Side-chain replacements in a minibinder against a SAM-dependent methyltransferase

The target was a SAM-dependent methyltransferase from Alphaproteobacteria, possibly a single domain of it.

Target sequence: MADPASFWNERYQREDYLFGTEANDFIRAVTPVAAPGMRAFAPADGEGRNGVHLARLGYEVSSIDASNLAVDKAFALAESAGVTLNARAGDMLEEDWPENHYDLVVVCFMHFMPDDHDVFMGKIRQCLKPGGLLVMENYTVDQIPLTSGGPKKPEMLLTPDRVRADLAAYDIAFMQEIRRHLTEGPRHQGIAATIQVIARKKAQTSVETDGKTGP

Starting binder: MKIEEFLKKKGMSKEELAEAAADYFAERAEDPKKAQEKFQKLIEKLSEEEKQLFFKYLLKFLQAAEEARQEGKEYNYKKSVKKIIKEVEEE

The two are predicted to dock like this:
């Protein structure tokens, strides 16, 4: 299978939701209720479980996924929940995202090879407003021997040091490595090794280096 | 209340969870890595219901501290516990 859309369309060809219909437990617990006009972005949101949660919190929510089948299921989930989700199929590494546009970005178990990861993290930084919030949970390298999901290549997985480097332009308010039981749909069940992050994008001054990580 | 006292307890009240969240931020200001390591042990012992409530408090503190920063004010996490509990209950 040569491309992400074909790979994921094959997995999403099922009646049930591959990752369930409830938001990731960490994202659900920590994302704030929106003030009027706040925008959220959920890249790689798949079948919409996190995007729908954010919409219920009052955000104007955009999402993107490589799989058009996943996007169709995300619309169905949003309709059943009585909310609007601006989901679309697309190649998130190739598209331009609006600059300084979102108050919140959530990332859930989205992994790339290192060069693509750098592009992805750069696009997230670009699209967040100064003071905007990034909330994410991703697998760490300790996931390799576990069977609850995730890529098998260590270079696609995270460490605390990699996260600190990725988030040099942020104040990292919370970061935790954890082993926890996943109950997030058929594919996300069992003990997983993850890293959970809440970070705020710093206000940028043009000549200052923010190479120091957050507190 | 010190994190070590929380680690000895079984079950935590909403007041204790909010106090733990405030302590996390106060300790983070002094030594972020040490604070993260200590509070990782606490989080691992919490029930799922307790974790969700803890994170609701943590997020409220984070938002309040950011609002204070934008106004040029310092934020006192420990003195704000009762206000934060009330705000979460009103959601």
């Amino acid at each position: 299978m040569a491309d992400p859309a074909s790979f994921w369309n094959e997995r999403y060809q099922r009646e049930d939701y591959l990752f369930g219909t409830e938001a990731n437990d960490f994202i659900r617990a920590v994302t704030p209720v929106a003030a009027p006009g706040m925008r959220a972005f959920a890249p790689a949101d798949g079948e919409g479980r996190n995007g729908v949660h954010l919409a219920r919190l009052g955000y104007e929510v955009s999402s993107i996924d490589a799989s058009n089948l996943a996007v169709d299921k995300a619309f169905a989930l949003a309709e059943s929940a009585g909310v609007t989700l601006n989901a679309r199929a697309g190649d998130m590494l190739e598209e331009d995202w609006p600059e300084n546009h979102y108050d919140l970005v959530v990332v859930c178990f989205m992994h790339f090879m290192p060069d693509d990861h750098d592009v992805f993290m750069g696009k997230i930084r670009q699209c967040l407003k100064p003071g905007g919030l990034l909330v994410m949970e991703n697998y760490t390298v300790d996931q390799i021997p576990l069977t609850s999901g995730g890529p098998k290549k260590p270079e696609m997985l995270l460490t605390p040091d990699r996260v600190r480097a990725d988030l040099a332009a942020y104040d990292i308010a919370f970061m935790q490595e954890i082993r926890r039981h996943l109950t997030e749909g058929p594919r996300h069940q069992g003990i997983a090794a993850t890293i959970q992050v809440i970070a705020r994008k710093k206000a940028q001054t043009s000549v200052e280096t923010d190479g120091k990580t957050g507190p | 209340m010190k994190i070590e006292e929380f680690l000895k307890k079984k079950g935590m009240s909403k007041e204790e969870l909010a106090e733990a969240a405030a302590d996390y931020f106060a300790e983070r200001a002094e030594d972020p890595k040490k604070a993260q390591e200590k509070f990782q042990k606490l989080i691992e012992k919490l029930s799922e219901e307790e974790k969700q409530l803890f994170f609701k408090y943590l997020l409220k503190f984070l938002q309040a501290a950011e609002e204070a920063r934008q106004e040029g004010k310092e934020y006192n996490y420990k003195k704000s516990v009762k206000k934060i509990i009330k705000e979460v209950e009103e959601e």

Nothing was tested in a laboratory: all structures and effects on binding were predicted by a model.

1. The first step made E44K and Q52D in the starting binder, the initial baseline. E44, in helix 3, had grazed target E177, while Q52, in helix 4, had no lasting partner. With both in place, the target was predicted to be engaged less well. The variant could not be placed reliably, and the sparse original contacts did not explain the loss.

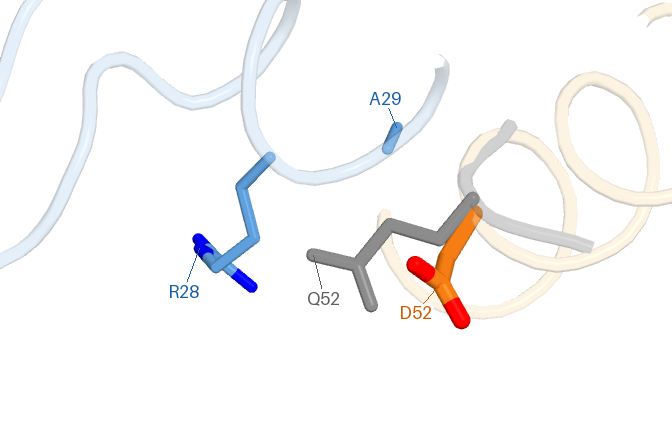
Q52D near target R28 and A29, overlaid on the earlier pose, with the old side chain gray, the new one orange and target residues blue. Each close-up shows one of several predicted models, with close polar atoms joined by dashes; the text counts only contacts that most of the models share.

2. L62M changed a helix 4 leucine that packed against target A173 and R200 and hydrogen-bonded to R200 through its backbone. Predicted binding stayed about level, and L62 was retained. Methionine kept the packing without the hydrogen bond, while binder Q52 reached target A29. Either flexible or branched hydrophobic bulk seemed acceptable here.

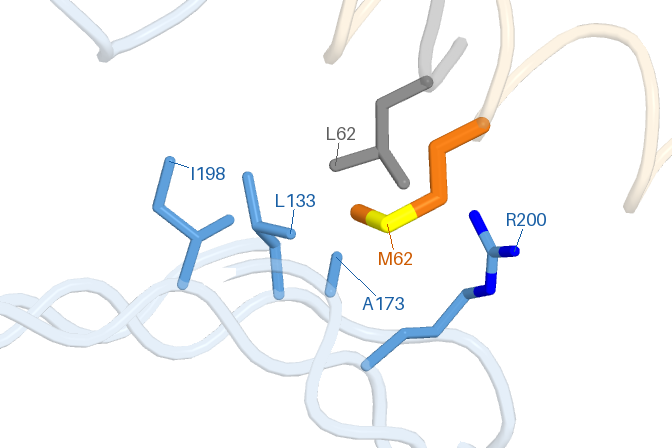
L62M with target L133, A173, I198 and R200.

3. Q40V and E66S came together. Binder Q40 had rested on target Q176 and hydrogen-bonded to the E177 backbone; binder E66 had packed and formed a salt bridge with target R200. Relative to the baseline, the pair hardly altered the computed association and was not adopted. The binder sat differently, with V40 free and S66 hydrogen-bonded to target E22, so the tie said little about the original contacts.

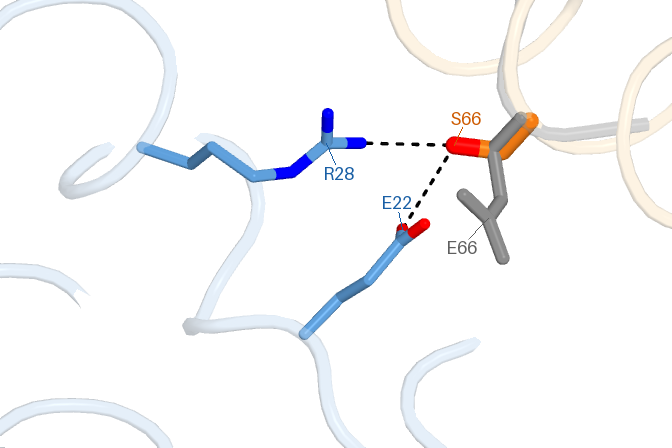
E66S near target E22 and R28, with the old binder overlaid on the new pose.

4. I43V shortened a helix 3 side chain that leaned on target Q176. The bottom line was essentially unaffected binding in the model, and I43 stayed. Valine lacks just one carbon, which may explain the tolerance, although the variant's placement was uncertain.

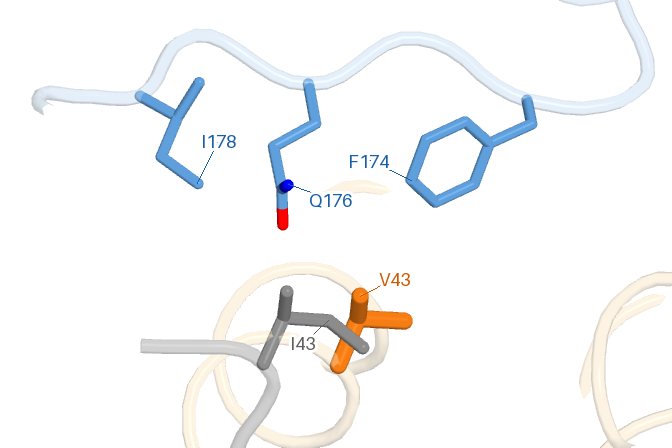
I43V beside target F174, Q176 and I178.

5. F55Q and L58N put amides on helix 4. Binder F55 had bridged the target's helical F26 and V30 and its strand residue F174, which binder L58 also touched. When both were introduced, the predicted verdict was impairment, and they were discarded. No dependable pose emerged. Polar groups probably paid to shed water against this greasy surface without finding hydrogen-bond partners.

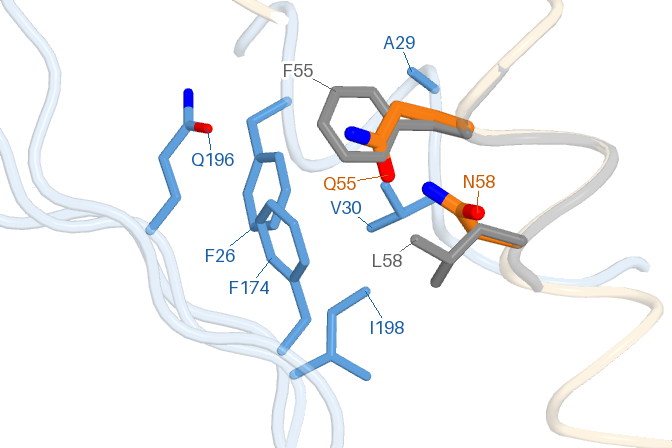
F55Q and L58N overlaid on the earlier pose, near target F26, A29, V30, F174, Q196 and I198.

6. Y24L and F55I removed two binder rings: Y24, in helix 2, had hydrogen-bonded to the target's A173 backbone, and F55 had covered target F26, V30 and F174. With these replacements, modelled engagement roughly matched the baseline, which stood. L24 had no stable contact, and I55 kept V30 and F174. Binder L59 gained target L133, while binder L62 lost its backbone bond to R200. Staying hydrophobic at 55 may have limited the damage.

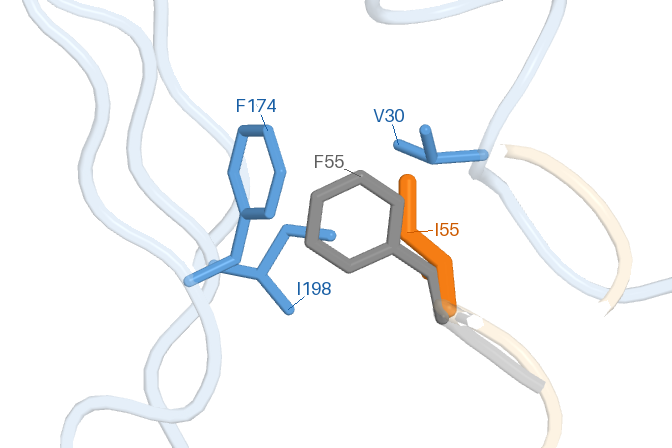
F55I with target V30, F174 and I198, the old binder overlaid on the new pose.

7. Q52E and E66N altered the binder's unengaged Q52 and its salt-bridge partner for target R200. Predicted binding went down, so neither was kept. No trustworthy pose was available. Asparagine could not supply the salt bridge, but this was also another losing variant with an acid at 52, leaving the cause open.

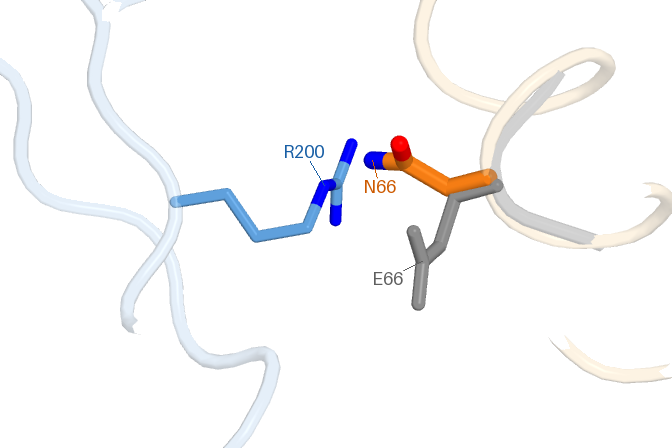
E66N near target R200, overlaid on the earlier pose.

8. E66N, again removing the charge paired with target R200, was combined with E74K, in a binder loop without steady target contact. Relative to the baseline, the computed association barely changed, and the pair was set aside. The pose shifted, N66 hydrogen-bonded to target R28, and K74 remained free. This cast some suspicion on Q52E in step 7, though the different pose weakened the comparison.

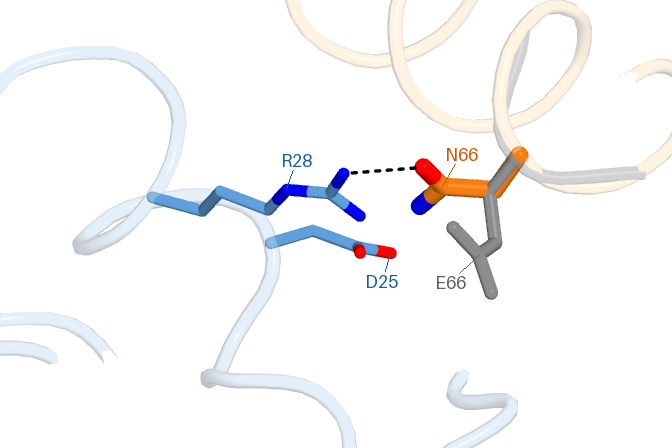
E66N near target D25 and R28, with the old binder overlaid on the new pose.

9. Q36D and L59F changed a helix 3 glutamine that brushed target R164 and M175, and a helix 4 leucine packed against target V30, T31 and P32. The model's bottom line was poorer binding, and both were dropped. The complex was not predicted with confidence. A rigid ring may have crowded the site at 59, but the aspartate could equally have been responsible.

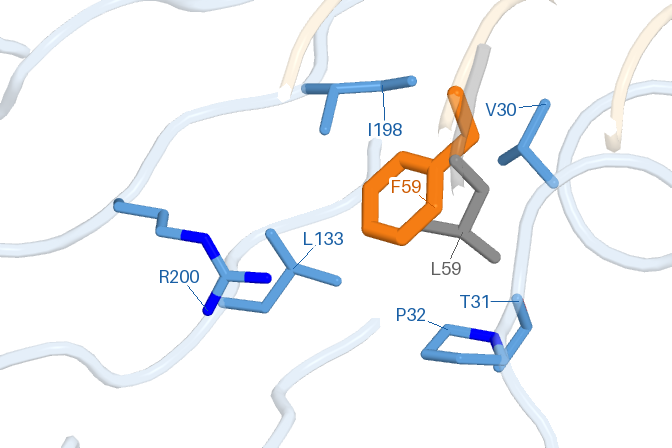
L59F among target V30, T31, P32, L133, I198 and R200.

10. Q40T and L58F replaced the binder glutamine touching target Q176 and E177 and the leucine resting on target F174. Once they were introduced, the predicted verdict was improvement, and this became the baseline. T40 kept Q176 but lacked the backbone hydrogen bond, F58 packed against target A173, and binder F55 lost target F26. A larger hydrophobic face plausibly suited the strand, although neither replacement was made alone.

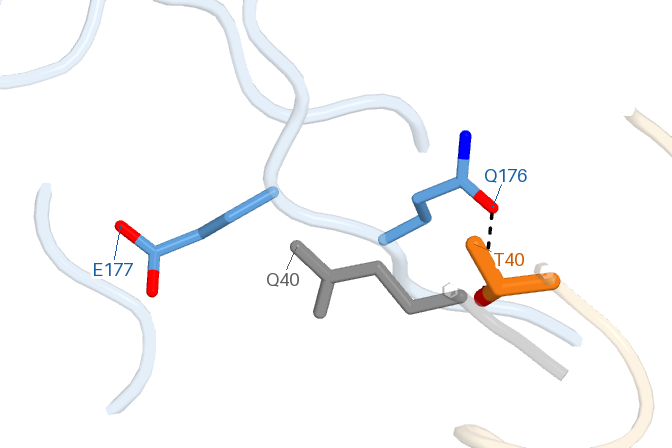
Q40T beside target Q176 and E177.

11. Q36R and F58N followed. In the new baseline, binder Q36 packed against target M175 and hydrogen-bonded to its backbone, while F58 lay on target A173. With this pair, the target was predicted to be engaged far less well, and the baseline held. No reliable pose was found. As in step 5, asparagine at 58 probably sacrificed hydrophobic packing; arginine near target R164 may have added repulsion.

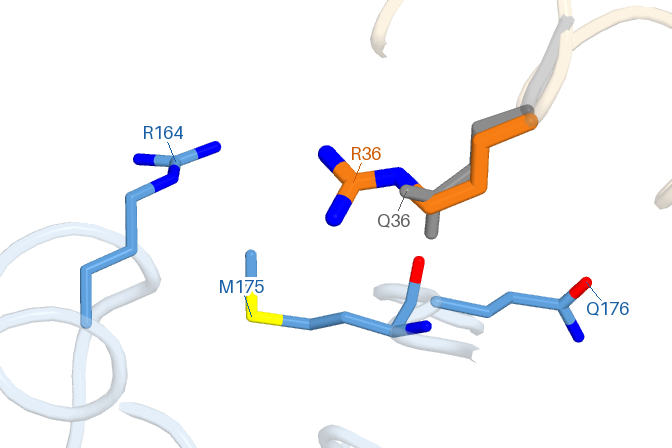
Q36R overlaid on the earlier pose, near target R164, M175 and Q176.

12. F58I alone exchanged the binder ring on target A173 for a branched aliphatic chain. Computed binding fell, so F58 stayed. The variant's position was unresolved, but the result suggested that hydrophobicity was insufficient and that the ring's size or shape mattered.

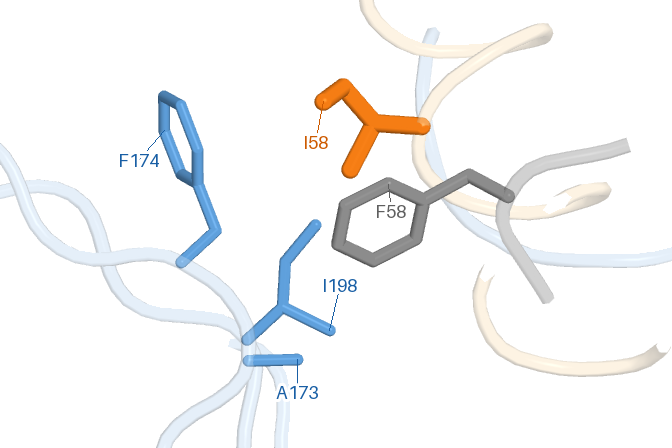
F58I with target A173, F174 and I198.

13. F55Y and R69A changed two helix 4 residues: F55 now packed against target V30 and I198, and R69 skimmed target A203. Relative to the baseline, they weakened the predicted association and were rejected. No convincing pose resulted. Burying a hydroxyl among nonpolar side chains was a plausible cost, though the loss of R69 could not be excluded.

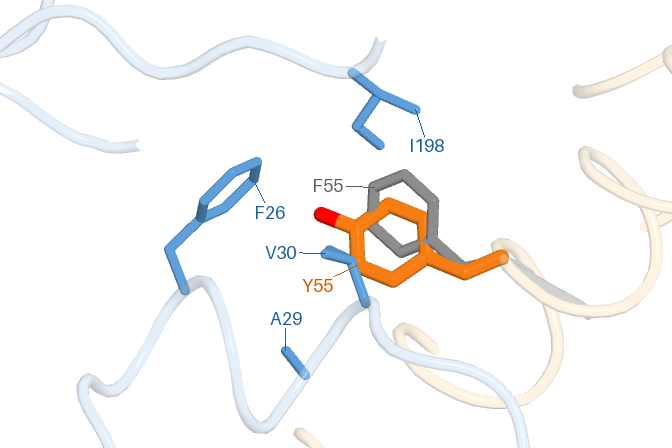
F55Y overlaid on the earlier pose, near target F26, A29, V30 and I198.

14. F39M and E48R replaced a helix 3 ring packed against target F174 and a helix 4 acid with no regular partner. The bottom line was improved binding in the model, and both entered the baseline. M39 still touched F174, and binder F58 gained target F174 and I198, perhaps because methionine left it room. R48 lay near the like-charged target R28, which did not explain a gain, and the two contributions remained unseparated.

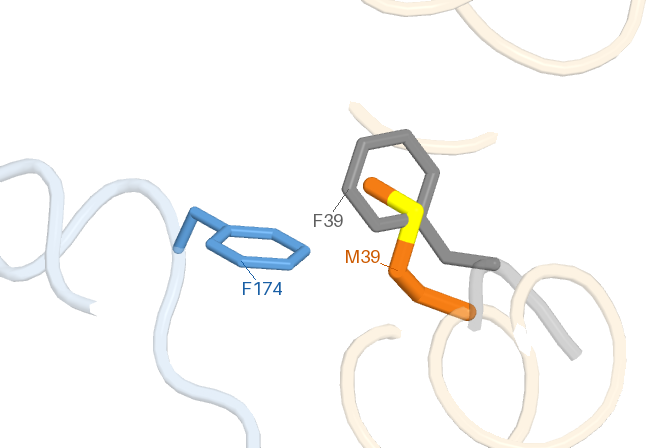
F39M against target F174.

15. F55V shrank the binder residue then spanning target V30, F174 and I198. When it was introduced, the predicted verdict was severe impairment, and F55 was kept. The model could not settle on a pose. Valine was probably too short to fill this site; the larger isoleucine had been tolerated, although in another background and alongside Y24L.

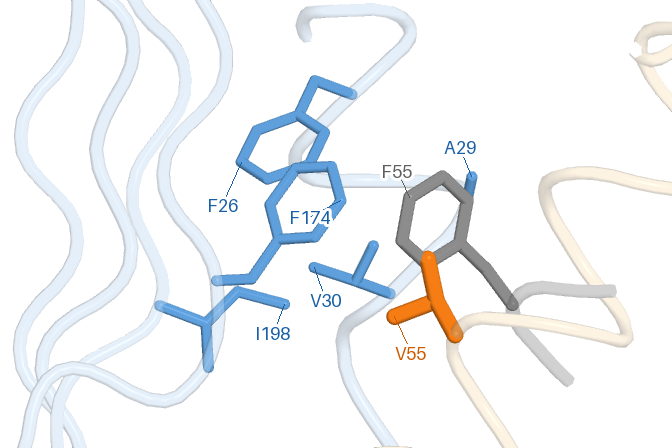
F55V among target F26, A29, V30, F174 and I198.

16. Q36Y and E66R altered the binder residues that hydrogen-bonded to the target's M175 backbone and formed a salt bridge with target R200. With both in place, modelled engagement was worse, and neither was carried forward. Y36 packed against target M175 and Q176 and hydrogen-bonded to their backbones. Binder L59 gained target L133, and binder L62 and Q63 gained R200. However, R66 pressed its positive charge against R200, and that repulsion may have outweighed the additions.

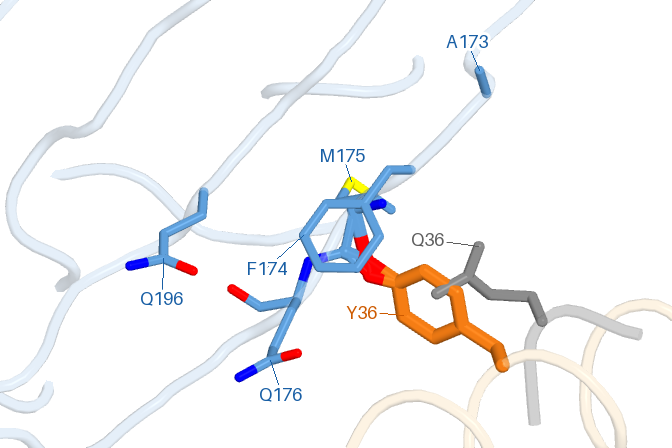
Q36Y with target A173, F174, M175, Q176 and Q196.

17. L59M changed the helix 4 leucine that by then packed only against target V30. Predicted binding rose sharply, making this the baseline. M59 reached both V30 and I198, while binder F55 regained target F26 and binder F58 left target A173. The longer, unbranched chain probably fitted between the target's helix and strand better than leucine did.

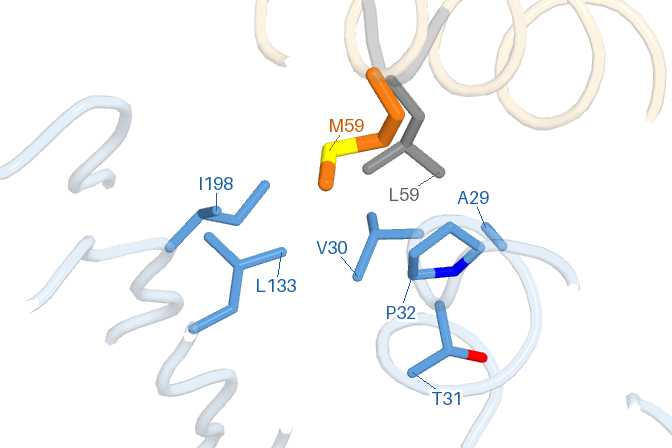
L59M among target A29, V30, T31, P32, L133 and I198.

18. M59V and Q63E replaced the binder methionine on target V30 and I198 and a glutamine in faint contact with target R200. Relative to the baseline, they weakened the computed association and were not retained. V59 touched target V30 and P32 but missed I198, and E63 lay against P32 without forming a salt bridge. Lost reach at 59 was a likely cause, though Q63E may have contributed.

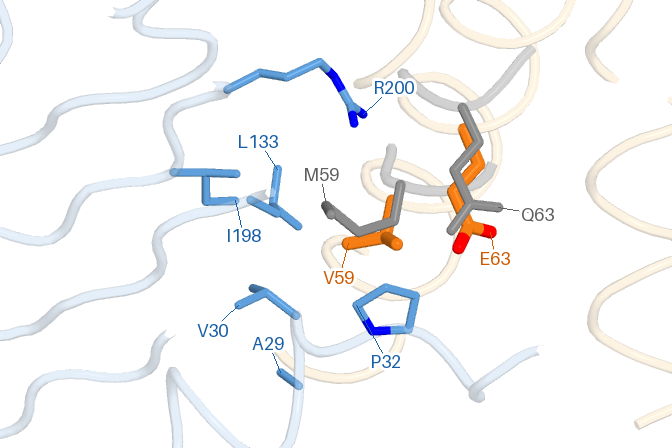
M59V and Q63E near target A29, V30, P32, L133, I198 and R200.

The best design was that of step 17, carrying F39M, Q40T, E48R, L58F and L59M. It had a confidently modelled interface and was predicted to bind far better than the start.

Final binder: MKIEEFLKKKGMSKEELAEAAADYFAERAEDPKKAQEKMTKLIEKLSREEKQLFFKYFMKFLQAAEEARQEGKEYNYKKSVKKIIKEVEEE

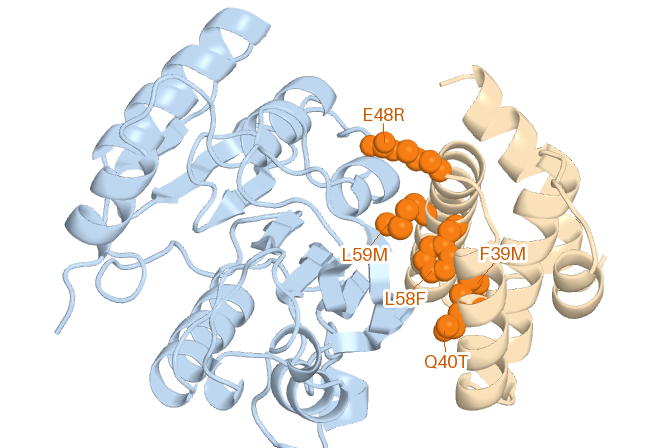
The final complex, with the target pale blue, the binder pale orange and side chains differing from the start as orange spheres.

The predictions favored a hydrophobic face on binder helix 4 covering target F26, A29, V30, F174 and I198. They preferred phenylalanine at 55 and 58 and, most clearly, methionine at 59. Binder M39 and I43 extended the packing to target F174 and Q176, and position 62 accepted leucine or methionine against target A173.

Around this core, binder Y24, R28 and Q36 hydrogen-bonded to the target backbone at A173, I172 and M175, respectively. Binder R28 and R48 formed salt bridges with target D171 and D25, and binder E66 rested against target R200, though none of these polar contacts was shown to be essential.

The predictions argued against valine at 55 and isoleucine at 58. Less firmly, since each came with another replacement, they disfavored polar groups at 55 or 58, valine or phenylalanine at 59, an acid at 52 and a positive charge at 66 facing target R200.